A tyrosine sits on one of the target's helices, offering a binder both a ring to lean on and a hydroxyl to hydrogen-bond with. The target is a phosphotyrosine protein phosphatase I domain-containing protein from a Cytophagaceae bacterium, possibly just one domain of it.

Target sequence: MKKNILIVCDNNTLYSKLAEAYFKKYAGHWKNIFSAGINIDSVLVSETLKVILAEDNLESTIDYTLKSVKEYNLNSFDYIIALTEQSFNDLKKELPEDRIILVNIETIRGQKMNSLESINDKIKLELFEFVKKGPIKRWLELN

The starting design, a three-helix minibinder of 79 residues: QKESSLERLKEIAILLRIFRALMEEDLDDEDAEAMKDFFKSMLKDIKKTIKKIFSSEEYKELAEFLNNLTSEFQSFLNQ

All structures and binding effects here come from a model, so experiments could tell a different story. Each step makes replacements in the binder, working from the best design so far, called the reference.

Step 1, F54→K + Q79→N, is predicted to weaken binding sharply. The loop phenylalanine rests against target L116 and N120, while lysine finds no lasting partner. Position 79 is free of the target either way, making the lost ring the likelier cause.

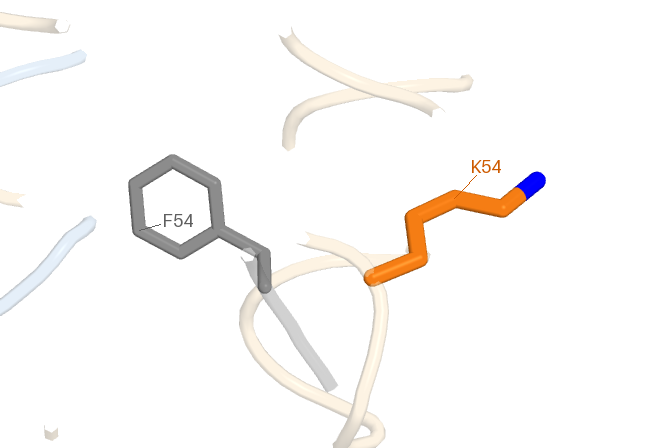
F54→K, with the old binder overlaid on the new pose, the old side chain gray and the new orange; target residues, blue in close-ups, are too distant to appear here. Each close-up shows one of several predicted models, with close polar atoms joined by dashes; the description keeps to bonds found in a majority of the models.

Step 2, K52→Y + F76→Y, comes out behind in the prediction. On helix 3, F76 meets target I136, W139 and L140, of which tyrosine keeps only L140. On helix 2, position 52 loses a faint touch with target D56. Either change could be responsible.

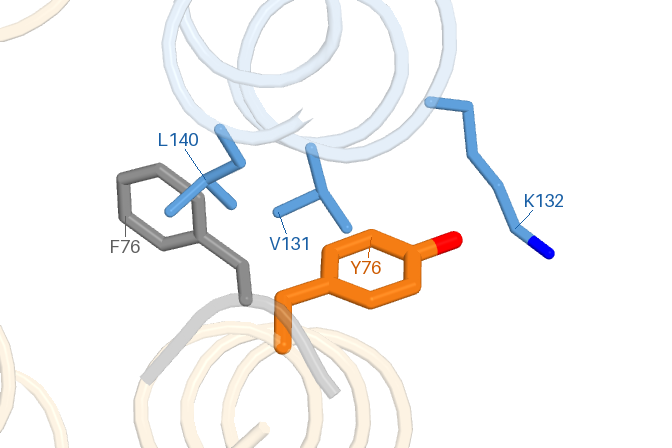
F76→Y near target V131, K132 and L140, with the old binder overlaid on the new pose.

In step 3, I18→T + A21→G is expected to hurt badly. I18, on helix 1, nestles among target F23, I81 and L83, but the smaller, polar threonine reaches only L83. That probably leaves a hydrophobic patch underfilled, and glycine may also loosen the helix.

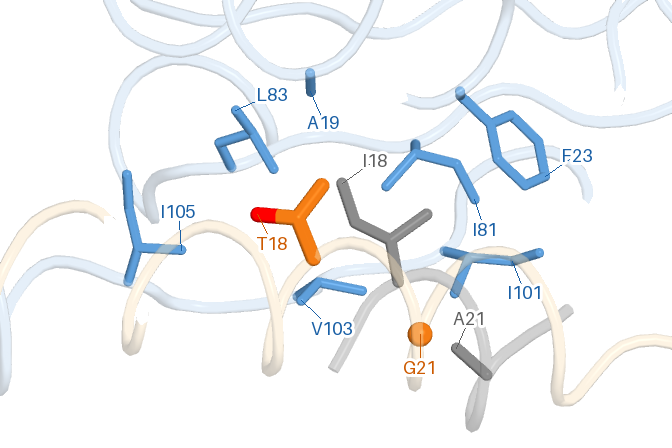
I18→T + A21→G with target F23, I81, L83, I101 and V103.

Step 4, F38→M, underperforms in silico. From helix 2, methionine still reaches target F23, Y26 and W30 but loses A27. A flexible chain may fit these aromatic neighbours less well than a flat ring.

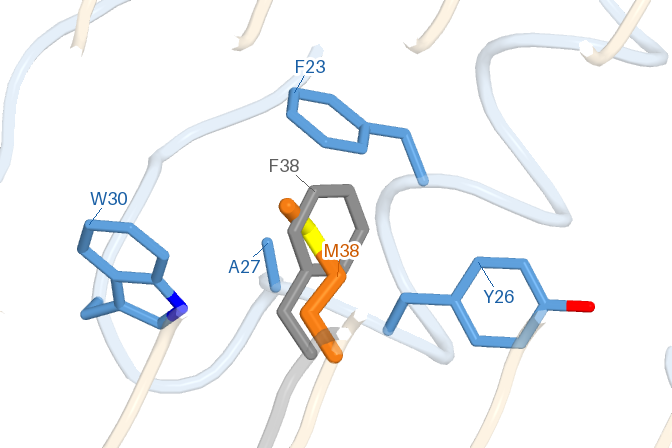
F38→M among target F23, Y26, A27 and W30.

Step 5 brings R8→M + E30→G, which is predicted to destabilize the complex. On helix 1, R8 forms a salt bridge with target D56 and a hydrogen bond with target Y22, and methionine makes neither. Position 30 has no steady contact, though glycine could unsettle helix 2.

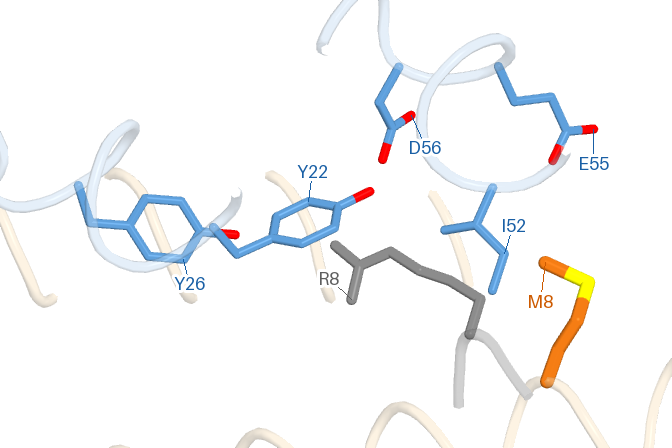
R8→M beside target Y22, I52, E55 and D56.

With E72→G + F76→R, step 6 finishes about level in the prediction, and the reference stays. Helix 3 gives up a salt bridge to target K132 and most of its packing around target W139. Those contacts look dispensable, which cautions against blaming step 2 on lost packing alone.

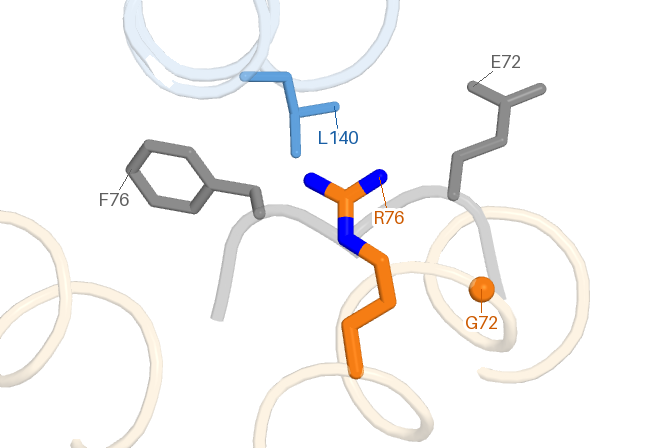
E72→G + F76→R and target L140, with the old binder overlaid on the new pose.

Step 7, R17→E + F73→K, is expected to hurt. From helix 1, R17 pairs with target E126 and hydrogen-bonds to target T107 and the N104 backbone. Glutamate pairs with target K122 instead, but loses those bonds and faces the like charge of E126. Lysine at 73 also abandons target V131 and I136, so the blame cannot be assigned.

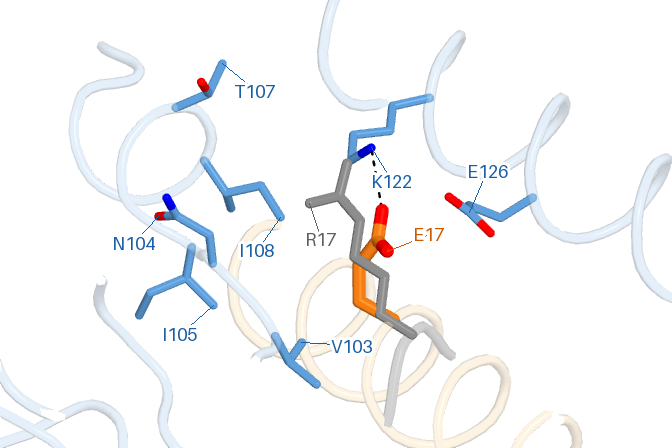
R17→E with target N104, T107, K122 and E126.

Step 8, R8→K + I46→L, outperforms the reference in silico, and both replacements carry forward. Lysine keeps the salt bridge to target D56, though it drops the hydrogen bond to target Y22. On helix 2, leucine reaches target I123, where isoleucine had no steady contact. The added packing is a plausible benefit, but neither change is tested alone.

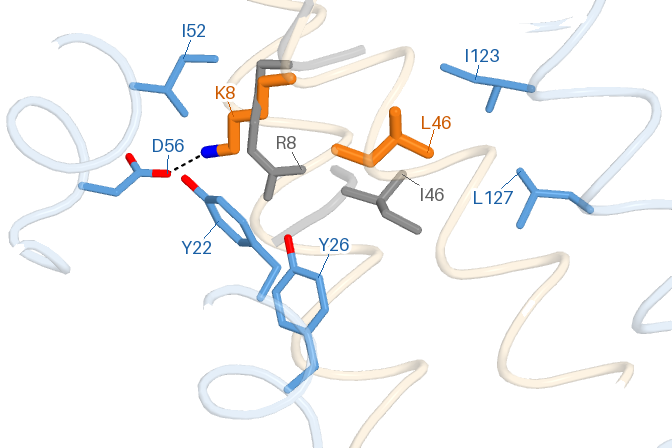
R8→K + I46→L with target Y22, D56, I123 and L127.

In step 9, K8→N + S41→V comes out far behind in the prediction. Short, neutral asparagine loses the bridge to target D56, and valine on helix 2 only grazes target Y26, which serine sat against. Together with step 5, this suggests that position 8 needs a positive charge.

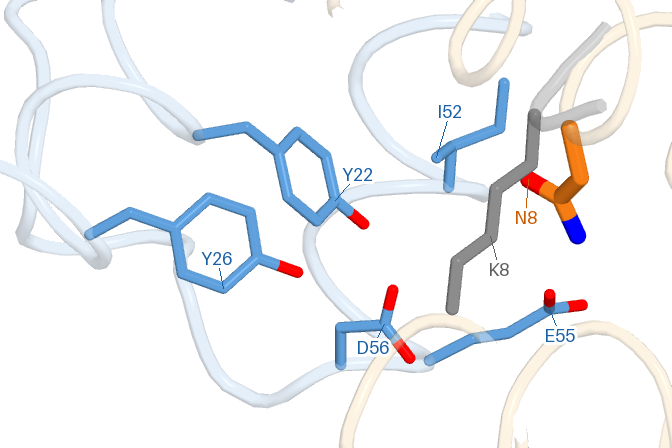
K8→N near target Y22, I52, E55 and D56.

Step 10, F39→Q + F54→Y, is predicted to destabilize the complex severely. F39, on helix 2, covers target L127, F130 and V131, a greasy surface that glutamine leaves behind. Tyrosine at 54 gains a hydrogen bond to target N120 but loses target L116. Both changes sacrifice hydrophobic contact.

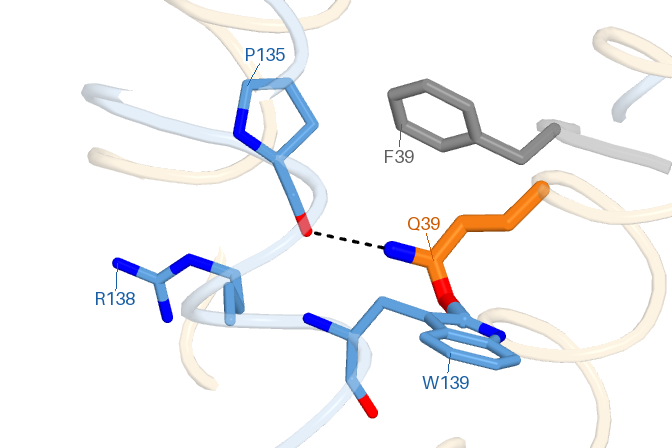
F39→Q with target P135, R138 and W139, the old binder overlaid on the new pose.

Step 11, L22→F, is predicted to weaken binding. At the end of helix 1, the ring keeps target F23, Y79 and I81 while trading target W30 for I5. The extra bulk may fit awkwardly, though the contacts offer no clear explanation.

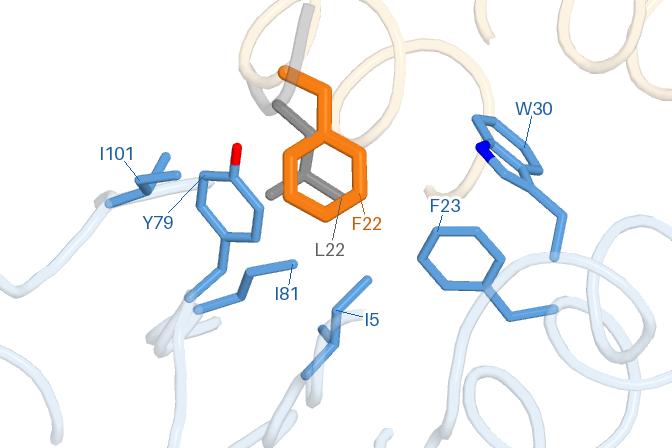
L22→F among target I5, F23, W30, Y79 and I81.

For step 12, I53→E + E61→W makes little predicted difference and is not kept. Position 53, on helix 2, still touches target L116. On helix 3, tryptophan lies against target K124 in place of a salt bridge, so that charge pair appears replaceable.

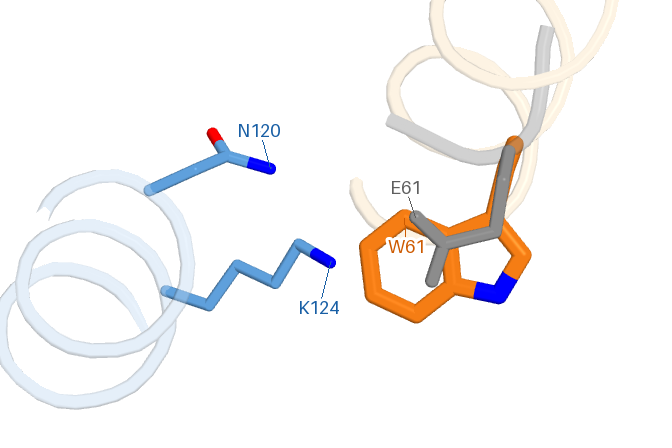
E61→W beside target N120 and K124.

Step 13, E25→W + D45→E, underperforms in silico. The loop tryptophan adds contact with target I101. On helix 2, however, D45 has a salt bridge to target K25 and a hydrogen bond to target Y26, and glutamate loses both while staying near the negative target D56. Length may matter here as well as charge.

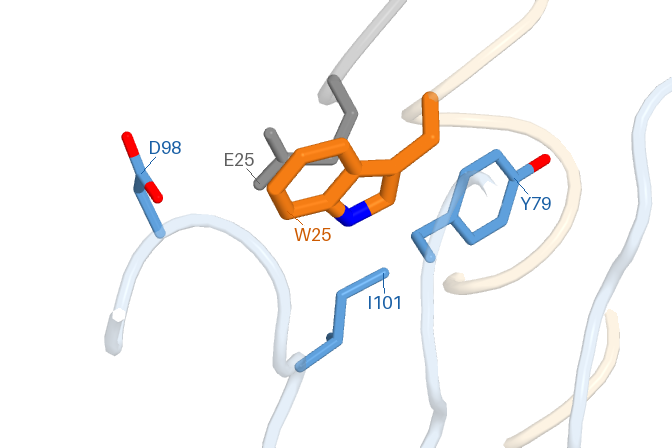
E25→W near target Y79, D98 and I101.

In step 14, F39→D is expected to hurt greatly. The model cannot place this binder reliably, so its new contacts are unknown. Putting a charge where a ring covered target L127, F130 and V131 is probably costly, and this time no second replacement shares the blame.

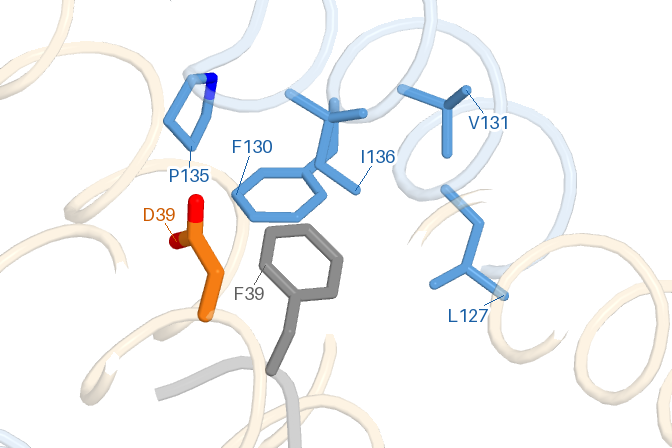
F39→D with target L127, F130 and V131.

Step 15, D45→W + F76→L, falls behind in the prediction. Tryptophan lies against target Y22 and Y26 but loses the aspartate's polar bonds, while leucine lets go of target I136. The whole binder also shifts, which blurs the cause.

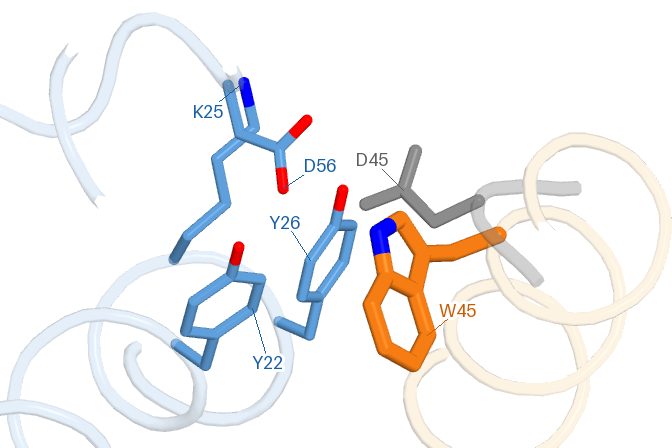
D45→W among target Y22, K25, Y26 and D56.

Step 16, E72→Q, leaves predicted binding essentially unchanged, and the reference stands. Glutamine loses the salt bridge to target K132, supporting the hint from step 6 that this pair contributes little.

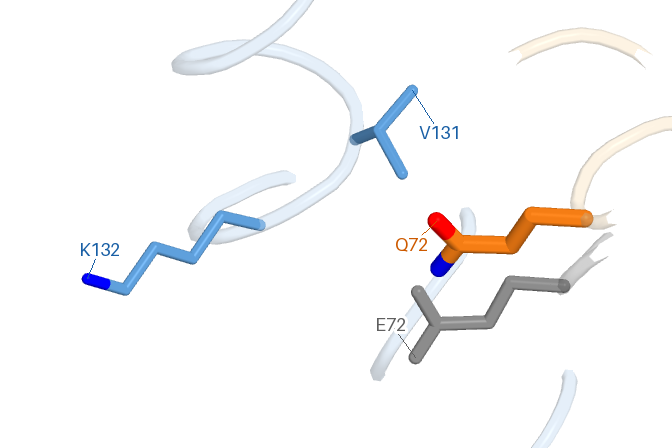
E72→Q beside target V131 and K132.

In step 17, E30→K + D45→N is predicted to weaken binding. Lysine settles against target W30, but asparagine loses the bonds to target K25 and Y26 despite matching aspartate in size. Position 45 seems to need both short reach and negative charge, although it is never changed alone.

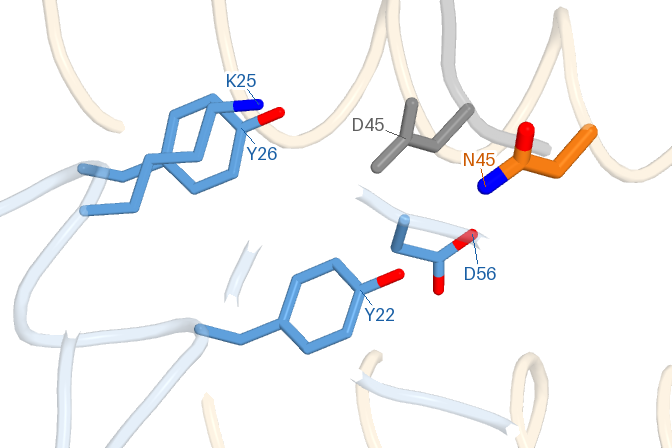
D45→N with target Y22, K25, Y26 and D56.

Step 18, E11→I, comes out ahead in the prediction and becomes the reference. On helix 1, glutamate touches target L18 and A19 and hydrogen-bonds to the latter's backbone. Isoleucine gives up that bond, keeps both neighbours and adds target Y22. This largely nonpolar spot probably suits a hydrocarbon better than a partly buried charge.

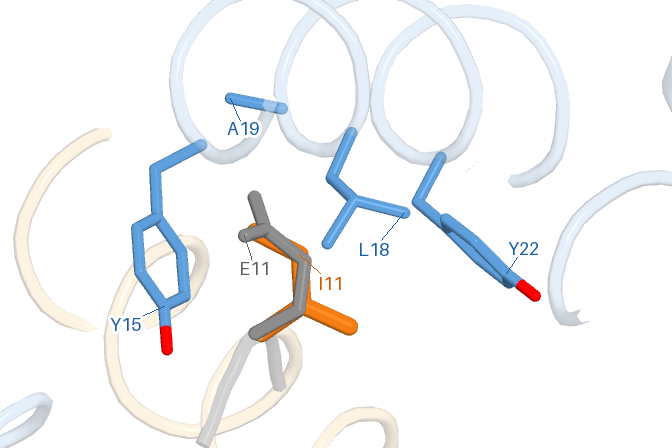
E11→I among target Y15, L18, A19 and Y22.

The best design overall carries R8→K + E11→I + I46→L. It outperforms the start in silico, and its interface is predicted with confidence.

Final sequence: QKESSLEKLKIIAILLRIFRALMEEDLDDEDAEAMKDFFKSMLKDLKKTIKKIFSSEEYKELAEFLNNLTSEFQSFLNQ

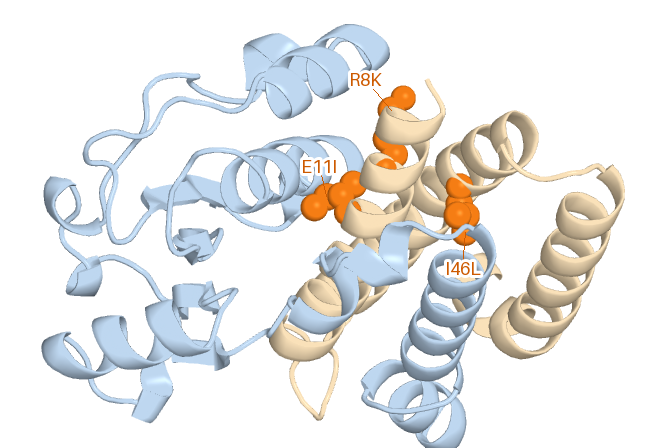
The final complex, with the target pale blue, the binder pale orange and the side chains from R8→K + E11→I + I46→L as orange spheres.

The predictions favor a binder that covers this target's hydrophobic surface with well-fitted nonpolar side chains. Single replacements give the clearest evidence: phenylalanine at 39 against target L127, F130 and V131, another at 38 beside target Y26, isoleucine at 11 against target L18, A19 and Y22, and leucine over phenylalanine at 22. Paired replacements suggest also keeping binder I18, L46 and F54.

Among polar contacts, the predictions lean toward a positive side chain at 8 for target D56, arginine at 17 for target E126, and aspartate at 45 for target K25 and Y26, all inferred from paired changes. The salt bridges from binder positions 61 and 72 look optional. The main thing to avoid is a polar or charged side chain in place of a hydrophobic anchor at 18, 39 or 54, since every design with such a change falls far behind in the prediction.